# Single changes in a minibinder against an AB hydrolase-1 domain-containing protein

The target is an AB hydrolase-1 domain-containing protein.

Target sequence: MFLLEGRFMTTAIHGKPTILLVHGAWHGAWCWDKFVPALTAQGWHTLTVDLPSASMGSNETAGMYDDARIIRARLGEIDGPVTILAHSYGGVPVTEAAASAPNVSRILYLAGFQLDEGASLVSESGGQLPSGDTGTLPVPDNPAKVLFSDIIAEEADRAVQRLVPQSIRSFSEPLTAAAWKKVSSRYIVCEHDEMLPPAYQESMGQRAGRLYRLPSGHSPFLSMVTALAELITADADS

Starting binder sequence: MSEVIKKEYEGLDDEELLEKLGINAEFAVFMARIMMGAPEEEDKEYFREFLIEELIEIRGLSREEAEELIDEHEARKKARE

Co-folded model of the target and the binder:
Amino acid sequence: MFLLEGRFMTTAIHGKPTILLVHGAWHGAWCWDKFVPALTAQGWHTLTVDLPSASMGSNETAGMYDDARIIRARLGEIDGPVTILAHSYGGVPVTEAAASAPNVSRILYLAGFQLDEGASLVSESGGQLPSGDTGTLPVPDNPAKVLFSDIIAEEADRAVQRLVPQSIRSFSEPLTAAAWKKVSSRYIVCEHDEMLPPAYQESMGQRAGRLYRLPSGHSPFLSMVTALAELITADADS
Amino acid sequence: MSEVIKKEYEGLDDEELLEKLGINAEFAVFMARIMMGAPEEEDKEYFREFLIEELIEIRGLSREEAEELIDEHEARKKARE
């Protein structure tokens, strides 16, 4: 069997797979601004989404299920197979949405929550995080350190200025389905992550079909742009 | 909720279970500190409470039984150092 033949069977129509980038808590589609060109240069048709749980005007009431509905709607607009890259919190609504989306071919969890049915961030924290139907959680204390630890101060400060409060409801609502039980998945561990402990990522990533590691902080789409794009592209050929 | 046991916990002995729960407890401690502004000196208390609650749920233990199991585990780890 030719590797070229297998590749053409996956990309036959346009030669370029589609990747959907899904941001985590406190962020927005803006966080991918440096990363989109790197993926495009690798041949990806690259798309993003803004989650209502982190969007001013909706983040007081929009939860994880609202995020999942937006992701599901975005997926419905895409012809052909889609790879999803889900960062951090974004893994939760992606796991929910992709369970009923027939065009998702792979989920990449980047320092992401790859949780099972019935779980939420609140339940993962043992109830230590606040829960409820309304309200927001502020940006974490010392956000440049925990989210952008390996990014130069000027860039980290600019990113911090764009962060918004996160919906409490989004951390409270439990998964009703776990897409990774049926859809191929990968986990990318950020080895120097100061927001989501690397040991927790390693343990959770055992649910994935394959585990990758980057020597990065929480946000390699800012600090290790080329390496992340190459990893994703190489994974697609495997 | 109390009837839901993750498959990853099936067949683990108490030592294996506590090692796995300790990783999850580290995450809970991080969330309490970063998101709730909990002082660092409260980390041990949050860690221990997480383990107690999970043991009650997973093993059906009383609080006192869970505390004893944790104490025995920590003593065995300290003895191996």

All structures and effects described here come from computation, and none has been measured in the laboratory.

## Variant 1: E53T

The predicted effect of E53T is positive. Neither glutamate nor threonine at this position in binder helix 3 keeps a lasting contact with the target, so the contacts do not explain the gain. Removing a negative charge may help indirectly. The change is kept, and this variant becomes the baseline for comparison.

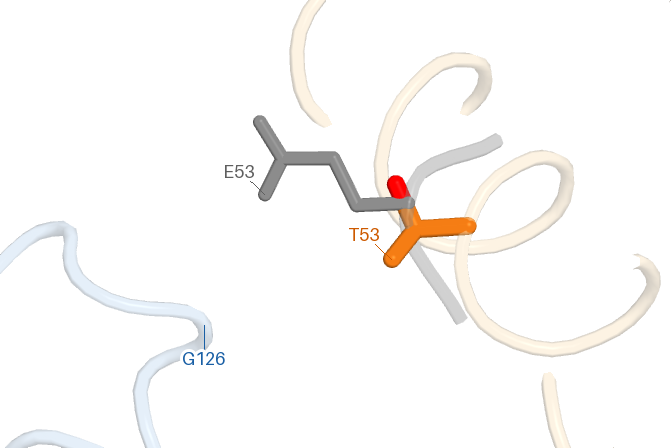
E53T near target Gly126, with the old side chain in gray, the new one in orange and the target in blue. These views use one predicted model apiece and draw its polar contacts as dashes; only those that persist from model to model count as bonds in the text.

## Variant 2: F50N

With F50N, computed binding goes down. Phe50 in binder helix 3 rests against target Gly126, which asparagine only grazes, and a backbone hydrogen bond between binder Ile34 and target Asp141 also disappears. Glycine leaves its backbone exposed, and a broad ring probably covers it better than a small polar group. Phe50 stays.

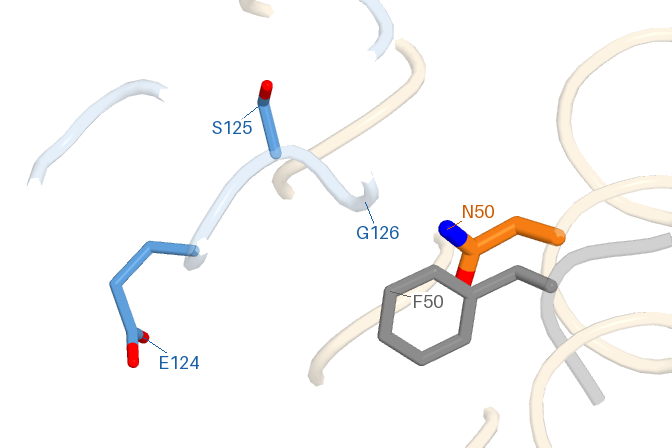
F50N with target Glu124, Ser125 and Gly126.

## Variant 3: I23L

The calculation disfavors I23L. In binder helix 2, Ile23 lies against target Ala199 and Tyr200, whereas leucine keeps Ala199 but loses Tyr200. The side chains are equal in size and similarly hydrophobic, so the position of the branch probably decides the fit. The baseline keeps isoleucine.

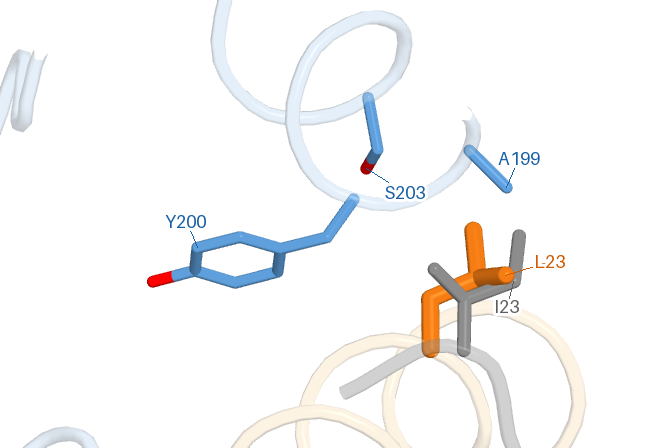
I23L beside target Ala199, Tyr200 and Ser203.

## Variant 4: F30K

F30K is predicted to be advantageous. Phe30 in binder helix 2 touches target Met195. Lysine preserves that contact and also engages target Glu194, forming a salt bridge to its side chain and a hydrogen bond to its backbone. Nearby, binder Ile34 trades its backbone hydrogen bond with target Asp141 for packing against Pro140 and Val146.

Lysine seems to suit this target loop because its carbon chain can lie along the methionine while its charged tip meets the acid. Lys30 joins Thr53 in the baseline.

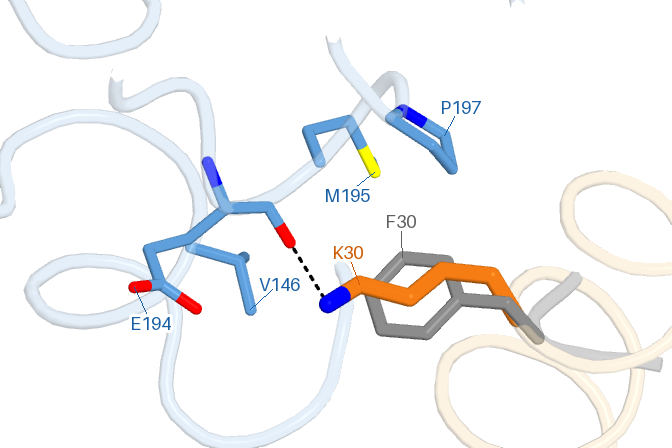
F30K among target Val146, Glu194, Met195 and Pro197.

## Variant 5: A32Y

A32Y leaves computed binding about the same. Alanine and tyrosine both reach from binder helix 2 to target Gln128, so the ring finds no new partner, while binder Met31 loses touch with target Leu129. There appears to be room for bulk here but little reward, and Ala32 remains.

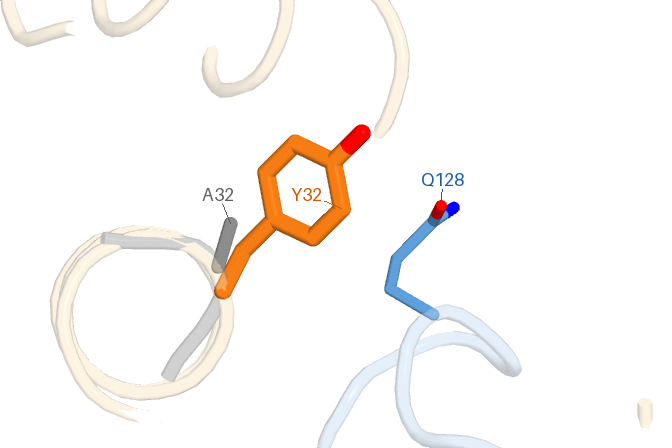
A32Y next to target Gln128.

## Variant 6: F27I

The predicted effect of F27I is strongly negative. Phe27 in binder helix 2 nestles among target Phe113, Glu124, Ser125, Leu196 and Tyr200. The isoleucine variant cannot be placed reliably on the target, so its contacts are unknown. A smaller, branched side chain plausibly fails to fill this partly aromatic pocket. The change is dropped.

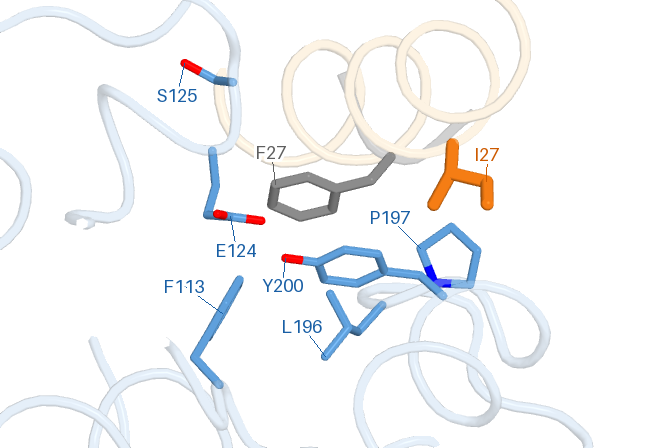
F27I with target Phe113, Glu124, Ser125, Leu196, Pro197 and Tyr200.

## Variant 7: M31F

M31F is predicted to be tolerated, with no clear gain. Met31 in binder helix 2 contacts target Ser125, Leu129 and Met195. Phenylalanine gives up Ser125 and adds target Leu121 and Phe171, but binder Lys30 loses target Met195 and binder Met35 loses target Pro140. The gains and losses may simply cancel, and the baseline keeps methionine.

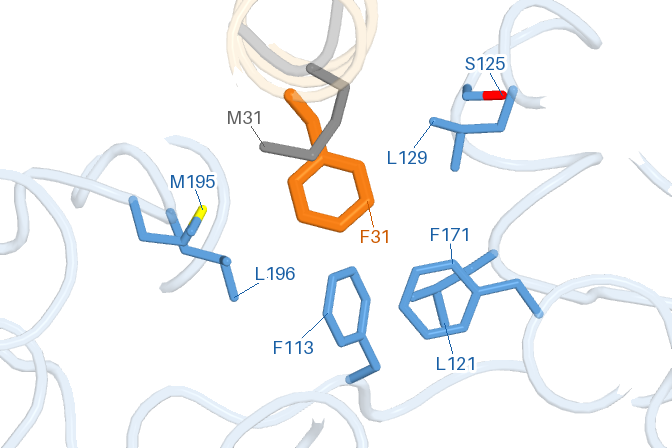
M31F amid target residues including Leu121, Ser125, Leu129, Phe171 and Met195.

## Variant 8: F50A

Computed binding falls with F50A. Cutting this helix 3 side chain back to a methyl group removes its contact with target Gly126. Since nonpolar alanine and polar asparagine both fall short, loss of the ring is the likely common cause. Phe50 is retained.

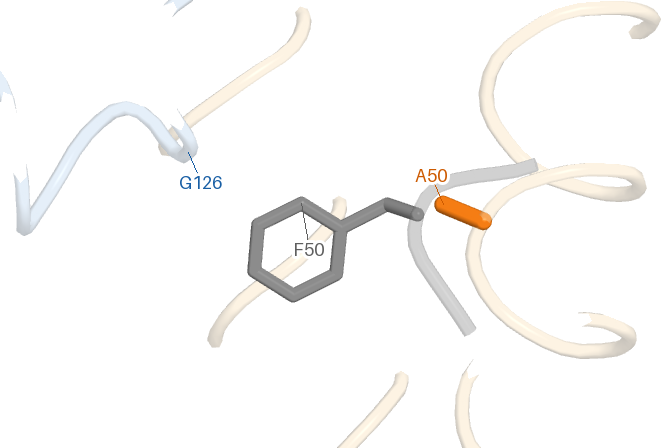
F50A near target Gly126.

## Variant 9: E8F

E8F is predicted to be very damaging. Glu8 in binder helix 1 forms a salt bridge with target Arg207, whereas phenylalanine finds no stable partner. Contacts also shift along binder helix 2: Lys30 loses its salt bridge to target Glu194, and Met31 exchanges target Leu129 for Leu121 and Phe171. The charge pair at Glu8 may help position the whole binder, and the glutamate stays.

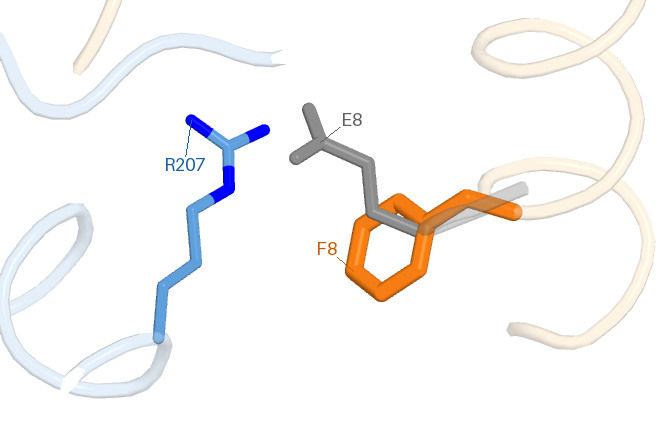
E8F beside target Arg207.

## Variant 10: E81R

The calculation is essentially indifferent to E81R. The binder's last residue sits in a loop and makes no persistent target contact with either side chain. Reversing a charge away from the interface apparently matters little, and the change is not carried forward.

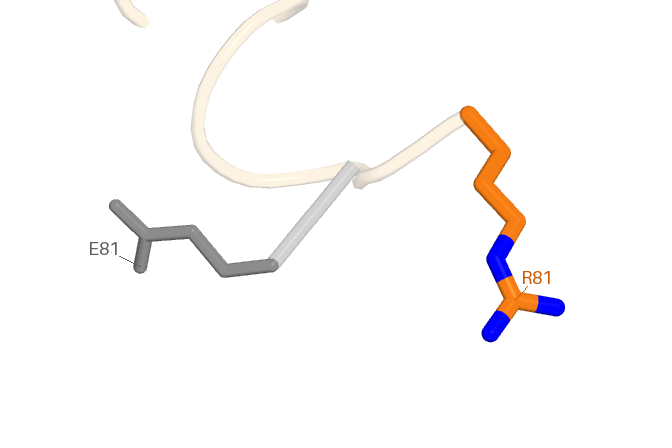
E81R with the old binder laid onto the new pose and no target residue close enough to draw.

## Variant 11: Y46I

Computed binding goes up with Y46I. Tyr46 in binder helix 3 touches target Gln128 in the starting model but has no consistent contact in the current baseline. Isoleucine does settle against Gln128, perhaps because a compact side chain fits more easily beside this loop.

Elsewhere, binder Val4 gains contact with target Asp116, while binder Lys30 and Ile34 lose packing against target Glu194 and Pro140, respectively. The benefit may therefore be more than local. Ile46 enters the baseline alongside Thr53 and Lys30.

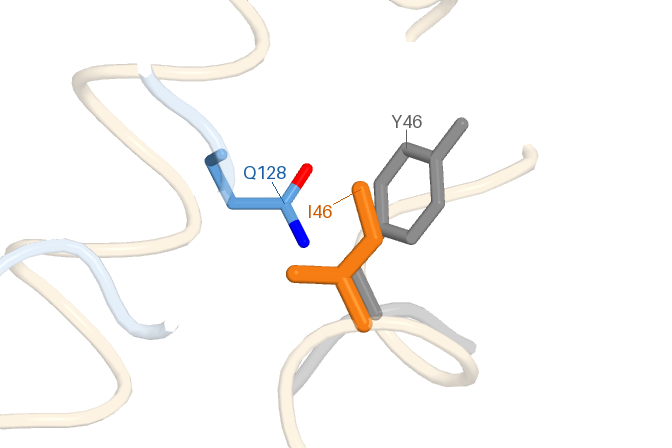
Y46I next to target Gln128.

## Variant 12: N24M

The predicted effect of N24M is roughly neutral. Asn24 in binder helix 2 sits against target Tyr200, while methionine only brushes Tyr200 and Glu124. Binder Lys30 also loses contact with target Pro197. These contacts seem to contribute little, and Asn24 stays.

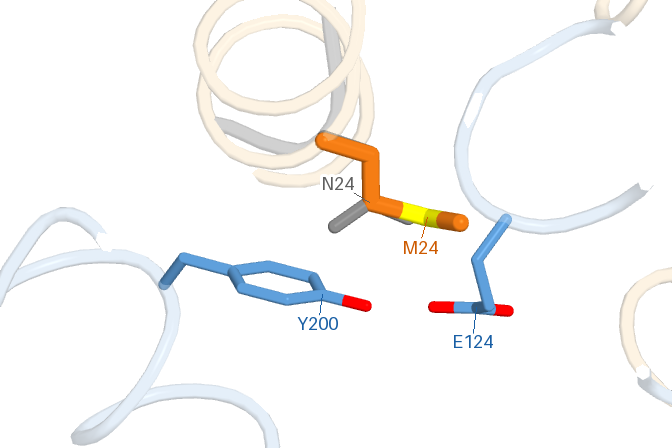
N24M with target Glu124 and Tyr200.

## Variant 13: A32D

A32D is disfavored by the calculation. Aspartate touches target Gln128 as alanine does, and binder Ile34 even regains target Pro140, so the contacts offer no clear explanation. Because tyrosine is tolerated here, size is an unlikely cause. The cost may come from partly burying a charge or from aspartate's poor tendency to form helices. Ala32 is kept.

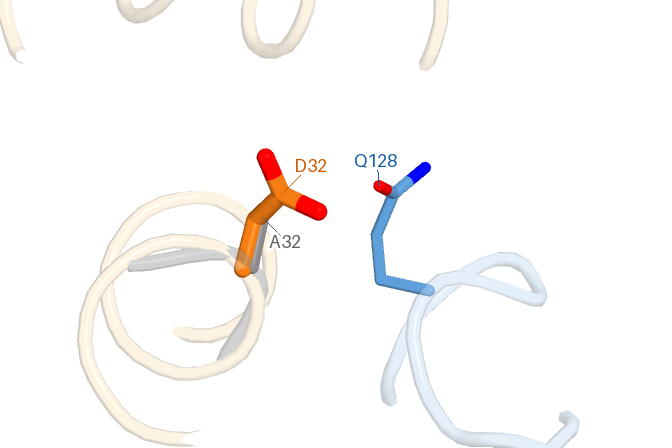
A32D beside target Gln128.

## Variant 14: A28Q

A28Q has a negative predicted effect. Ala28 in binder helix 2 lies against target Ser125. Glutamine keeps that contact and adds hydrogen bonds to the backbone of target Glu124 and Ser125. Some new packing appears elsewhere, but binder Val4, Ile23 and Lys30 lose target Asp116, Ser203 and Met195, respectively.

The longer side chain probably shifts the binder at a close-fitting spot, at a cost the hydrogen bonds do not repay. Alanine remains.

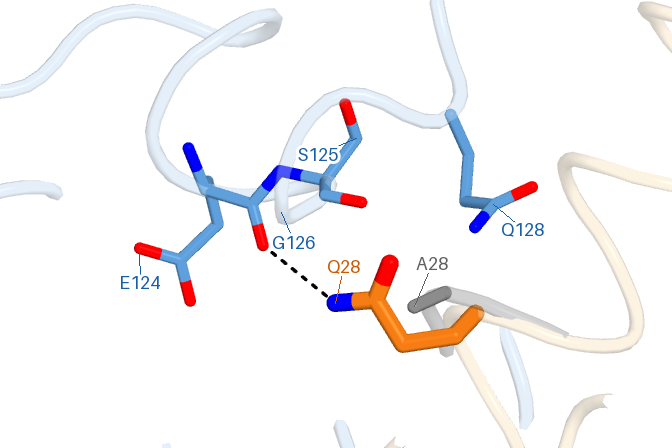
A28Q with target Glu124, Ser125, Gly126 and Gln128.

## Variant 15: E8F

On the baseline that now carries Ile46, E8F sends computed binding sharply down. The salt bridge to target Arg207 again vanishes with nothing in its place, and the change is discarded. The secondary shifts differ this time: binder Met31 loses target Ser125, and binder Ile34 gains target Pro140. That leaves the missing charge pair as the likeliest shared cause.

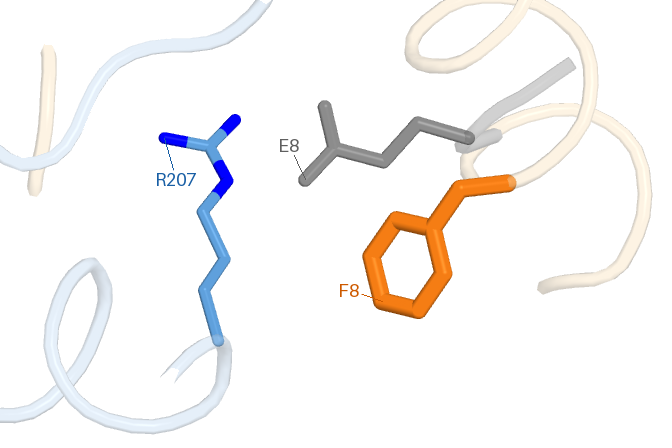
E8F near target Arg207.

## Variant 16: F27Y

The calculation strongly disfavors F27Y. Tyrosine adds only a hydroxyl, yet the variant yields no trustworthy model of the complex. The pocket lined by target Phe113, Leu196 and Tyr200 may offer neither space nor a hydrogen-bond partner for that group, which suggests that an aromatic ring alone is not enough. Phe27 stays.

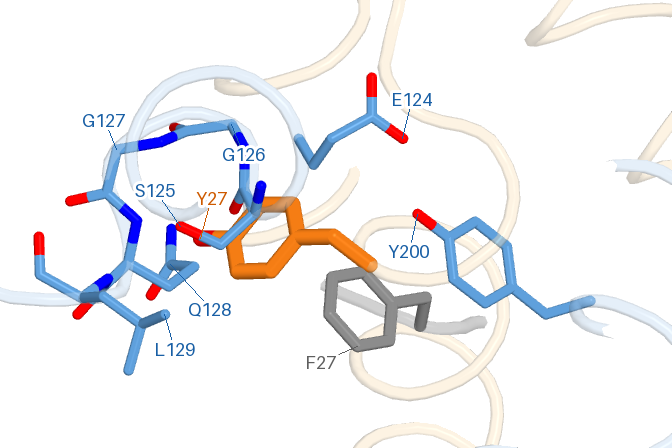
F27Y laid onto the earlier design's pose, with target Glu124 through Leu129 and Tyr200.

## Variant 17: F27R

F27R is predicted to be highly damaging. The binder's placement becomes too uncertain to assign contacts. Arginine would bring a long, charged side chain to the largely hydrophobic site that Phe27 fills. Together with isoleucine and tyrosine, it suggests a pocket selective for both shape and nonpolar character. The baseline is unchanged.

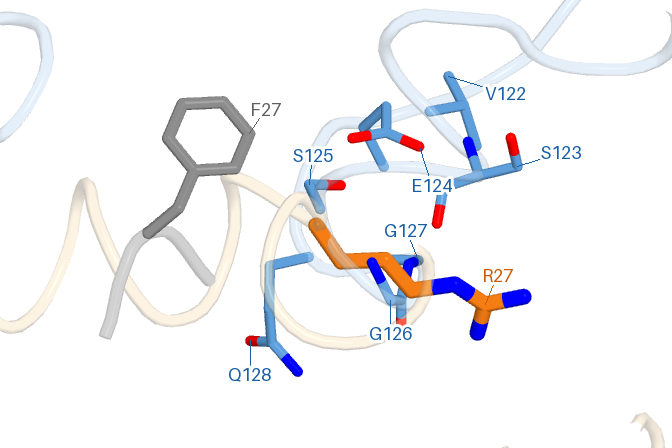
F27R laid onto the earlier design's pose, with target Val122 through Gln128.

## The final design: F30K/Y46I/E53T

The best design overall carries F30K/Y46I/E53T. Its computed binding is far better than that of the starting binder, and its interface is predicted with confidence.

Final binder sequence: MSEVIKKEYEGLDDEELLEKLGINAEFAVKMARIMMGAPEEEDKEIFREFLITELIEIRGLSREEAEELIDEHEARKKARE

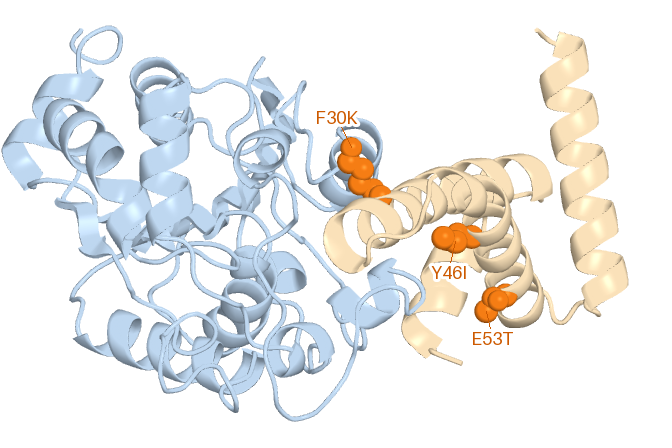
The final complex, with the target in pale blue, the binder in pale orange and the side chains that differ from the start as orange spheres.

## What this target wants from a binder

The predictions favor an interface carried by binder helix 2, with phenylalanine at position 27 filling the pocket around target Phe113, Leu196 and Tyr200. Along that helix they prefer isoleucine at 23, a small residue at 28, and lysine at 30 to pair with target Glu194. Binder Ile34, Met35 and Met36 add nonpolar packing in the model, although no variant tests them.

On the flanking helices, the calculation favors glutamate at position 8 opposite target Arg207, isoleucine at 46 against target Gln128, and a phenylalanine ring at 50 over target Gly126. Threonine at 53 is also preferred, for no reason evident in the contacts. Positions 24, 31 and 81 accept the changes tried without benefit, as position 32 does with tyrosine.

Above all, the predictions argue against replacing binder Phe27 or giving up the Glu8 salt bridge. They also disfavor leucine at 23, glutamine at 28, aspartate at 32 and small side chains at 50.